# Side-chain variants of a minibinder against bovine Bcl-2-related protein A1

Target sequence: MTDTEFGYVHGLAEDYLKYVLQIQQPGSKPSKTSRVLQDVASSVQDEVERTLKQCLDKFDVVSVDTARTIFNQVMEKEFEDGIVNWGRIVTIFAFEGILTKKLLGKCIASDMDMCKDISFFVAEFITENTGEWIKQNGGWENGFVKKFETKSGWLTFLEVTGKICETLCRLKQYY

Starting binder sequence: MTKEEQVKEYKKYLVDRLVKNDDNEKDLEVGVEFYRLVLEELYGYEDPEKQIKEMREYWEELR

This is the structural model for those sequences.
């Protein structure tokens, strides 16, 4: 099982959601890849939430099904130009974190079931739309970790944040 | 806070970070493009060139 397979990506997405929701699981420690991803993606998530607070309040996330619909609409628009890079892949995790926080306390399912369900459709999107790119660019452990294990500059996060913010603002105007 | 006060605070946030990081004019343009996006998409400015000019002037004042 390589780091480009669905199960690996699903684990990363689920680990990120548990991190965002501050769910502690005794006897389990996140991998180096998960720790780097959590650091980078939470930085982007925090900036998006700060910048777009009022815009994000207009997305009414009331169920896992609503979250999946919104996630797919936003990510399809985000990636419609066909460009893939690690920064854009990071926004996928940042956005799943945003959606999951909005759903917290509104869903009948437990927080753990919510994380599993959301991370599943997130992993589906990543695998289908970016999986080949990831494989060709060193995978998570030799591509992603190598790019981000050293401190990334604030400007890198700002550029990534700008793209997803633009996408969210343009989709908001149809609601 | 008024719309104008919010916009001014956001300009200050961006410029202070650029100056703190010792960023150059090329890096400033990244911040300018982000500020333009915020002005146009979030605050509804149709032509924010005055605000962009003020951002550049503030950066020059502090660097």
């Amino acid at each position: 099982m390589t780091d480009t397979e669905f199960g690996y990506v699903h684990g990363l997405a689920e680990d990120y959601l548990k991190y965002v929701l501050q769910i502690q699981q005794p006897g389990s420690k996140p991998s180096k890849t998960s720790r780097v991803l959590q650091d980078v993606a939470s930085s982007v998530q925090d900036e998006v939430e700060r910048t777009l607070k009022q815009c994000l309040d207009k997305f009414d996330v009331v169920s896992v099904d609503t979250a999946r619909t919104i996630f797919n609409q936003v990510m399809e628009k985000e990636f419609e130009d066909g460009i893939v890079n690690w920064g854009r892949i990071v926004t996928i995790f940042a956005f799943e974190g945003i959606l999951t926080k909005k759903l917290l306390g509104k869903c009948i399912a437990s927080d753990m079931d919510m994380c599993k369900d959301i991370s599943f459709f997130v992993a589906e999107f990543i695998t289908e739309n970016t999986g080949e790119w990831i494989k060709q660019n060193g995978g998570w452990e030799n591509g992603f970790v190598k790019k981000f294990e050293t401190k990334s500059g604030w400007l890198t996060f700002l550029e990534v944040t700008g793209k997803i913010c633009e996408t969210l603002c343009r989709l908001k105007q149809y609601y | 806070m008024t719309k104008e006060e919010q916009v001014k605070e956001y300009k200050k946030y961006l410029v202070d970070r650029l100056v703190k990081n010792d960023d150059n004019e090329k890096d400033l343009e990244v911040g300018v493009e982000f500020y333009r996006l915020v002005l146009e998409e979030l605050y509804g400015y149709e032509d924010p060139e005055k605000q962009i000019k003020e951002m550049r002037e503030y950066w020059e004042e502090l660097r």

The target was Bcl-2-related protein A1 from Bos taurus, an anti-apoptotic member of the Bcl-2 family. The modelled site comprised two helical stretches, E47 to Q54 and W154 to R170, in which hydrophobic residues lay among charged ones. The binder had 63 residues, with a loop joining helix 1 to helix 2.

Each design was made from, and compared with, the best design so far, termed the reference. All structures and binding effects described here were computed, and would need to be confirmed by experiment.

## The two binder helices and their connecting loop

Design 1 introduced V30F and G31M at adjacent positions in helix 2. The starting binder could not be placed reliably on the target, so the original residues had no assignable partners. The design was predicted to perform as poorly as the reference. Its position was also uncertain, and the added hydrophobic bulk brought no evident benefit.

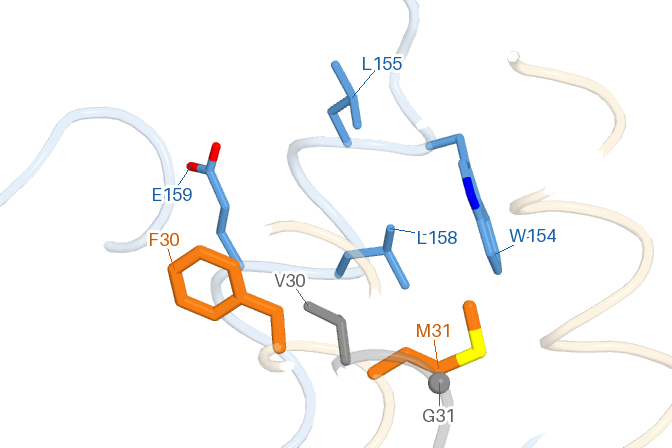
Binder edits V30F and G31M, with old side chains in gray, new ones in orange, and target W154, L155, L158 and E159 in blue. These views use one predicted model apiece and draw its polar contacts as dashes; a bond that most other predictions lack is treated as absent in the text.

Design 2 combined V30I and Y35F, adding a carbon to one helix 2 side chain and removing a hydroxyl from another, neither with known contacts. Predicted affinity stayed at the same poor level, and no binding mode emerged.

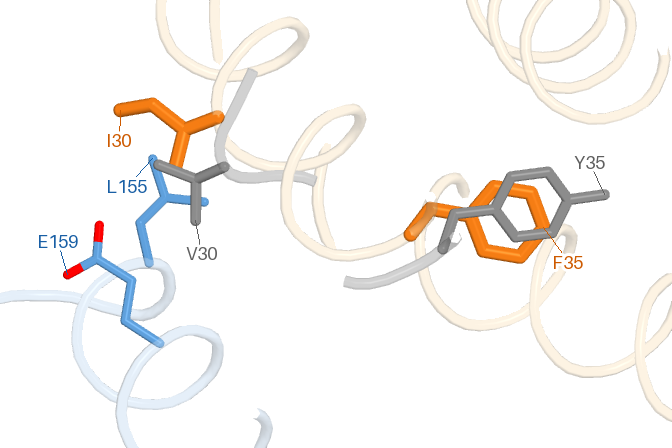
Binder edits V30I and Y35F with target L155 and E159.

Design 3 carried L14F, replacing a helix 1 leucine of undetermined contacts with an aromatic residue. The prediction classed it as affinity-neutral, leaving it as poor as the start. The ring could not be assigned a partner.

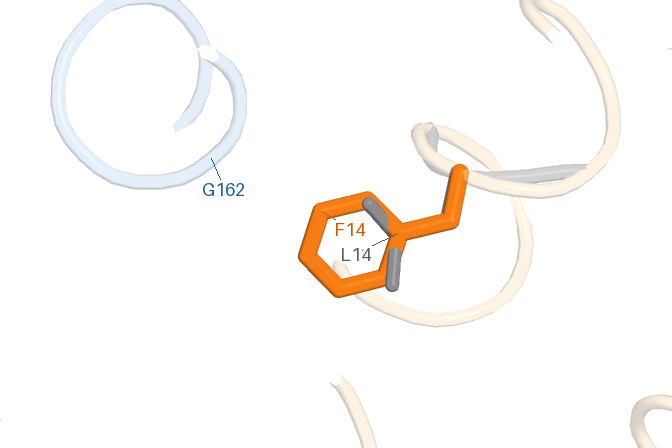
Binder edit L14F with target G162, the old binder overlaid on the new pose.

Design 4 brought together Y13R in helix 1, D23A in the loop and F34S in helix 2, again at positions without defined contacts. Predicted affinity was slightly raised, and this design became the reference. Its placement remained unresolved, and the gain could not be apportioned among the three edits.

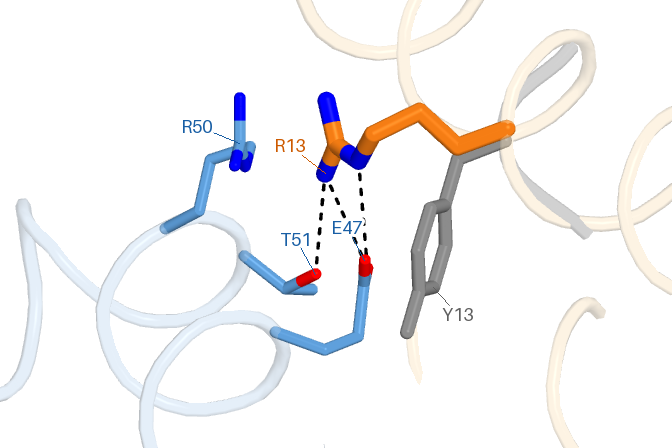
Binder edit Y13R with target E47, R50 and T51, the old binder overlaid on the new pose.

Design 5 restored the helix 1 tyrosine through R13Y and added S34N and L37T in helix 2. None of the outgoing residues had established partners. The binder was predicted to underperform the reference. With no dependable model of either complex, the loss had no structural explanation.

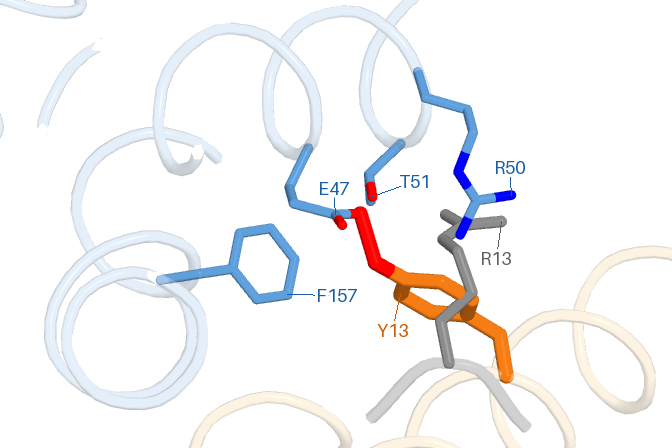
Binder edit R13Y with target E47, R50, T51 and F157.

Design 6 made two conservative edits in helix 2, V30I and L37I, where the old contacts were unknown. Predicted affinity was essentially flat, and the reference was retained. This binder could nevertheless be placed, with I30 against target L158 and E159 and I37 against target G162 and E166. A better-defined complex thus did not necessarily mean stronger predicted binding.

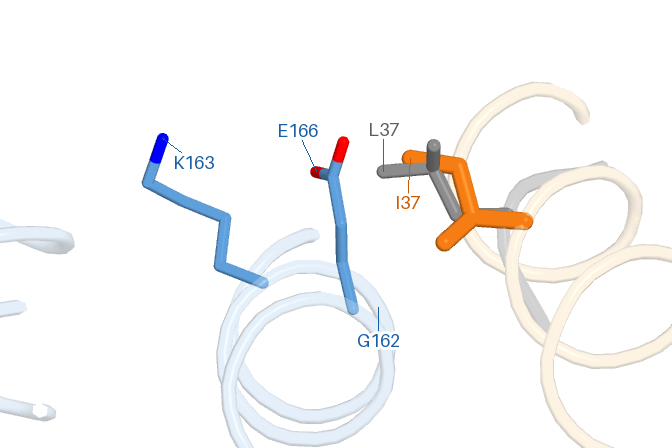
Binder edit L37I with target G162, K163 and E166.

Design 7 carried only R13K, preserving the positive charge of a helix 1 residue whose partners were unresolved. The edit was classed as affinity-reducing in the prediction, and the lysine had no reliable contacts. Charge alone appeared insufficient here, perhaps because arginine reaches further and offers more hydrogen-bond donors.

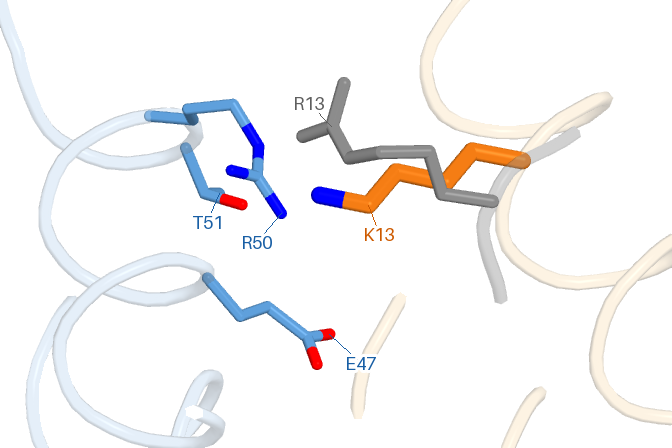
Binder edit R13K with target E47, R50 and T51.

## Helix 2 and the early turns of helix 1

Design 8 introduced L37T alone, exchanging a helix 2 leucine of uncertain contacts for a smaller, more polar residue. Predicted affinity was neither appreciably raised nor lowered, and the edit was not kept. Binder T37 rested against target G162 and E166, as isoleucine had, suggesting that this surface tolerated compact, β-branched side chains.

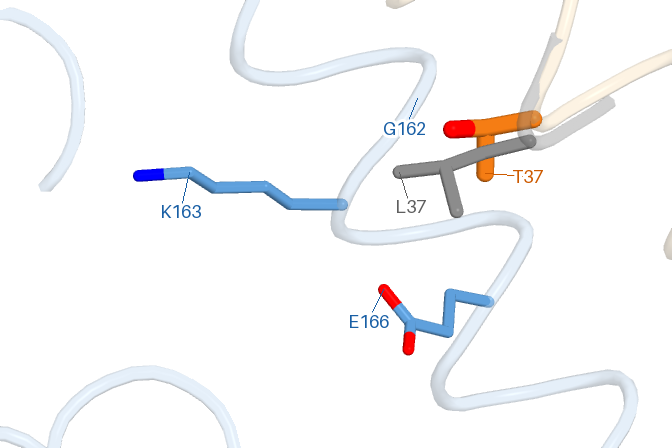
Binder edit L37T with target G162, K163 and E166.

Design 9 combined L37F, E41T and L42F, adding two rings and removing a negative charge along a stretch of helix 2 with no defined partners in the reference. It was predicted to bind less well. The complex was unresolved, and although crowding by the rings was plausible, no single edit could be blamed.

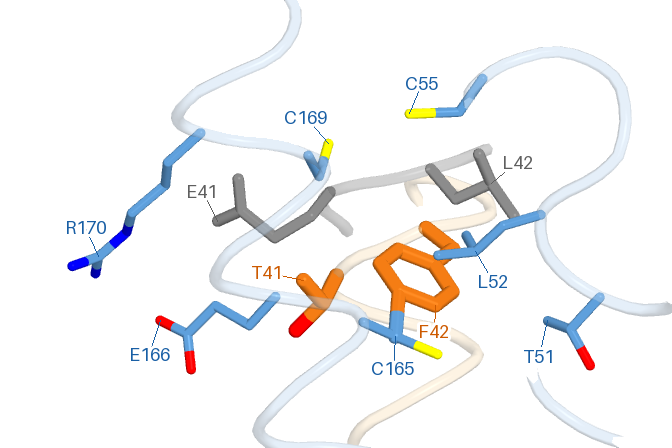
Binder edits L42F and E41T with target T51, L52, C165, E166, C169 and R170.

Design 10 joined Q6E and K11M in helix 1 to V30I in helix 2, making the binder more negative. Contacts for the original residues were unavailable. Predicted affinity went down. No trustworthy binding mode resulted, and the effects of charge and shape could not be separated.

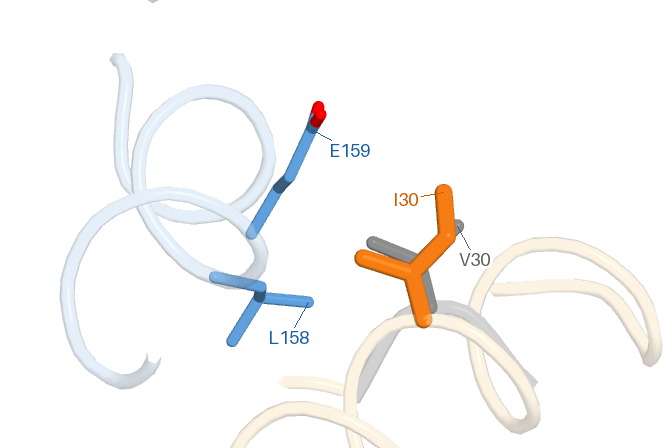
Binder edit V30I with target L158 and E159.

Design 11 paired D27E with L37I in helix 2, lengthening an acidic side chain and moving the branch point of an aliphatic one, both previously without assigned contacts. The pair was predicted to be affinity-enhancing, and the design became the reference. Binder E27 formed a salt bridge with target K151 and lay against L155, while binder I37 met target G162 and E166. The longer reach of glutamate may have helped, but D27E was never assessed alone.

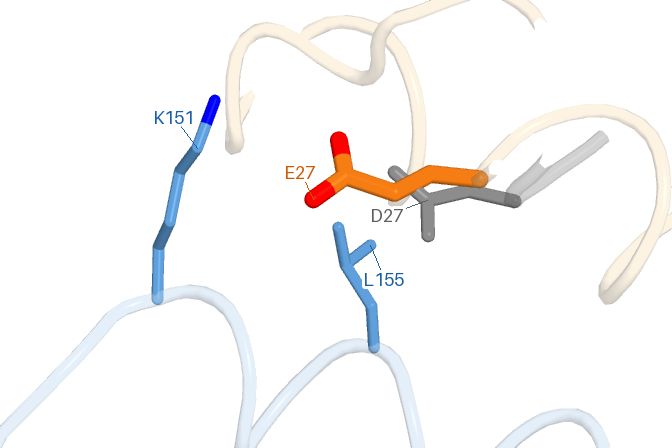
Binder edit D27E with target K151 and L155.

## The target-facing side of helix 2

Design 12 introduced E27D and S34R. In the reference, binder E27 engaged target K151 and L155, and binder S34 hydrogen-bonded to the target backbone at L158 and G162. Predicted affinity was greatly lowered, and the binder lost its defined position. Arginine may have been too large for so close an approach to the backbone, and aspartate too short to maintain the salt bridge. Either or both could have contributed.

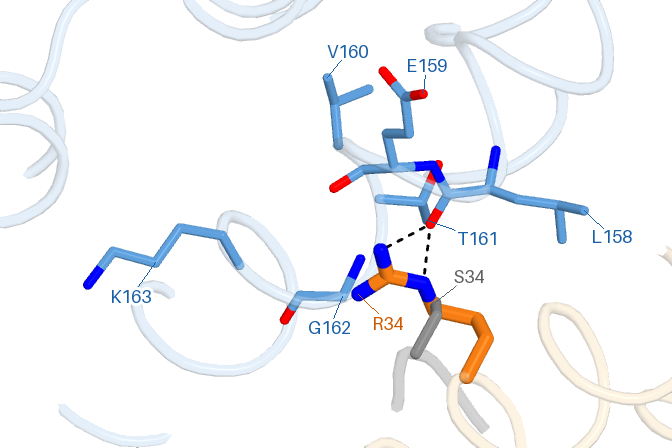
Binder edit S34R with target residues L158 through K163.

Design 13 carried the single edit I37F, at a residue that had touched target G162 and E166. The binder was predicted to fall far short of the reference and could no longer be placed with confidence. Because glycine lacks a side chain, it lets helices approach closely, and a rigid ring opposite G162 probably obstructed that approach.

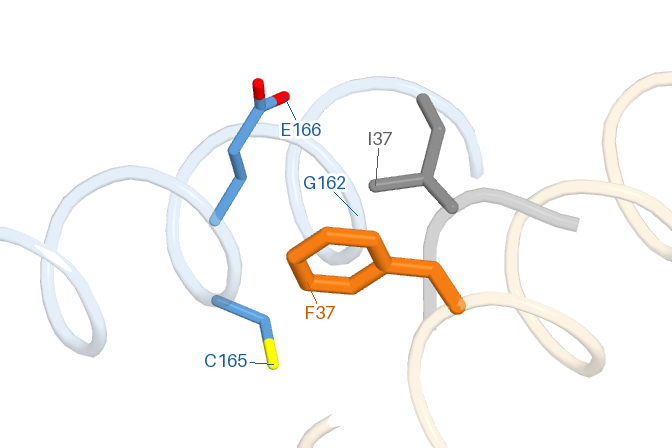
Binder edit I37F with target G162, C165 and E166.

Design 14 combined A23V in the loop with S34N and L42S in helix 2. Binder A23 had no persistent partner, S34 bonded to the target backbone, and L42 nestled against target T51, L52 and C169. Predicted affinity dropped sharply, leaving no reliable new contacts. Serine at 42 would remove nonpolar packing that bridged both target stretches, and asparagine at 34 might fit poorly, but the edits were not separated.

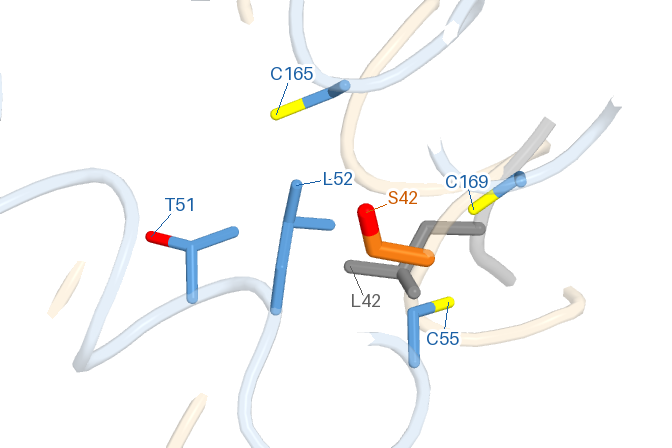
Binder edit L42S with target T51, L52, C55, C165 and C169.

Design 15 isolated V30I, where the valine had contacted target E159. The prediction classed the edit as affinity-reducing. Binder I30 reached target L158 as well as E159, so the contacts did not explain the loss. Space may have been limited, and such a penalty could have masked a benefit of L37I in design 6.

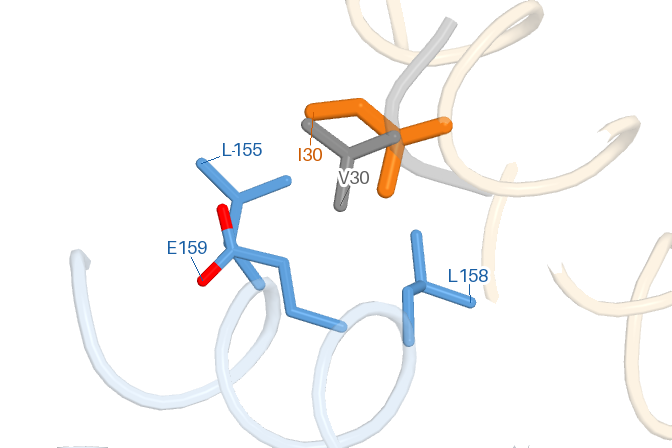
Binder edit V30I with target L155, L158 and E159.

## The binder loop and its flanking helices

Design 16 introduced N21L at the end of helix 1, with G31H and I37Y in helix 2. Binder N21 had made a backbone hydrogen bond with target K151, G31 had grazed target L158, and I37 had lain against target G162 and E166. Predicted affinity was greatly lowered, and the binding mode became uncertain. Bulky rings may have held the helices apart, in keeping with I37F, although the share of each edit was unknown.

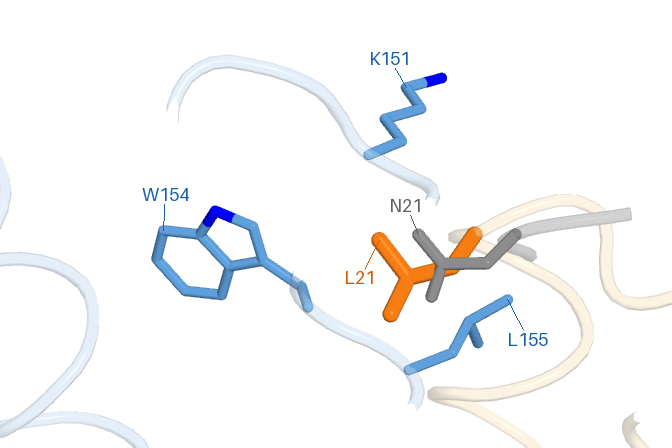
Binder edit N21L with target K151, W154 and L155.

Design 17 carried D22G in the loop, where the aspartate had made a backbone hydrogen bond with target K151. The binder was predicted to outperform the reference and replaced it. G22 had no lasting contact with the target, so direct interactions did not account for the gain. The flexibility of glycine may have let the loop settle differently, since binder N21, A23 and E27 now all lay against target W154.

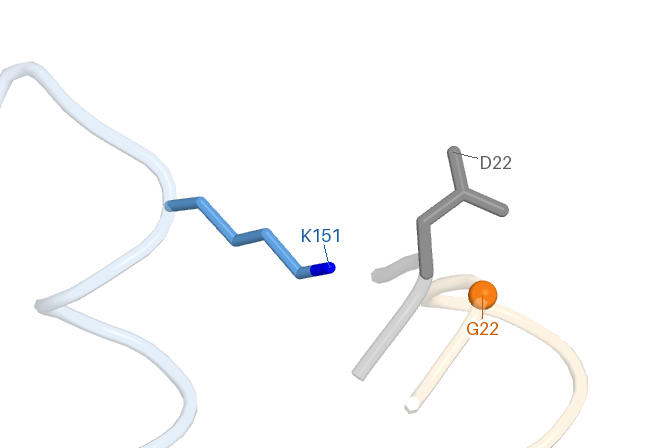
Binder edit D22G with target K151.

## The assembled interface

Design 17 was the best overall, carrying Y13R, D22G, D23A, D27E, F34S and L37I. It was predicted to bind far better than the starting binder, and its interface was modelled with moderate confidence.

Final binder sequence: MTKEEQVKEYKKRLVDRLVKNGANEKELEVGVESYRIVLEELYGYEDPEKQIKEMREYWEELR

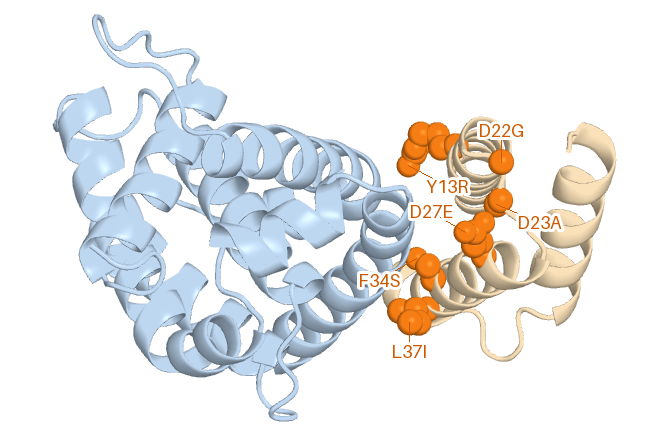
The final complex, with the target in pale blue, the binder in pale orange, and side chains that differ from the start as orange spheres.

On helix 1, the predictions favored arginine over lysine at position 13. In the final model, R13 formed a salt bridge with target E47, hydrogen-bonded to T51 and lay along R50 despite their like charges. Binder Y10 touched target T51, while binder L14, R17, L18 and N21 together covered the hydrophobic patch of target W154, F157 and L158. Around the loop, glycine was favored at 22. Alanine at 23 and glutamate at 27 were supported only in combination with other edits, and E27 ended up against target W154 and L155 without its earlier salt bridge.

In the middle of helix 2, facing target L158 to E166, the predictions favored compact side chains: valine at 30, a serine able to hydrogen-bond to the backbone at 34, and isoleucine at 37, where threonine was also tolerated in an earlier background. Further along, binder V38 met target C165, binder E41 paired with target R170 despite the nearby negative charge of E166, and binder L42 spanned target T51, L52 and C169. These contacts suggested keeping aliphatic residues at 38 and 42 and an acidic one at 41.

Single edits argued most strongly against phenylalanine at 37, and also against lysine at 13 and isoleucine at 30. Combined edits suggested avoiding larger residues at 31 and 34 or replacing the leucine at 42. Overall, the predictions favored a low-profile helix face opposite target G162, flanked by hydrophobic packing and long charged side chains.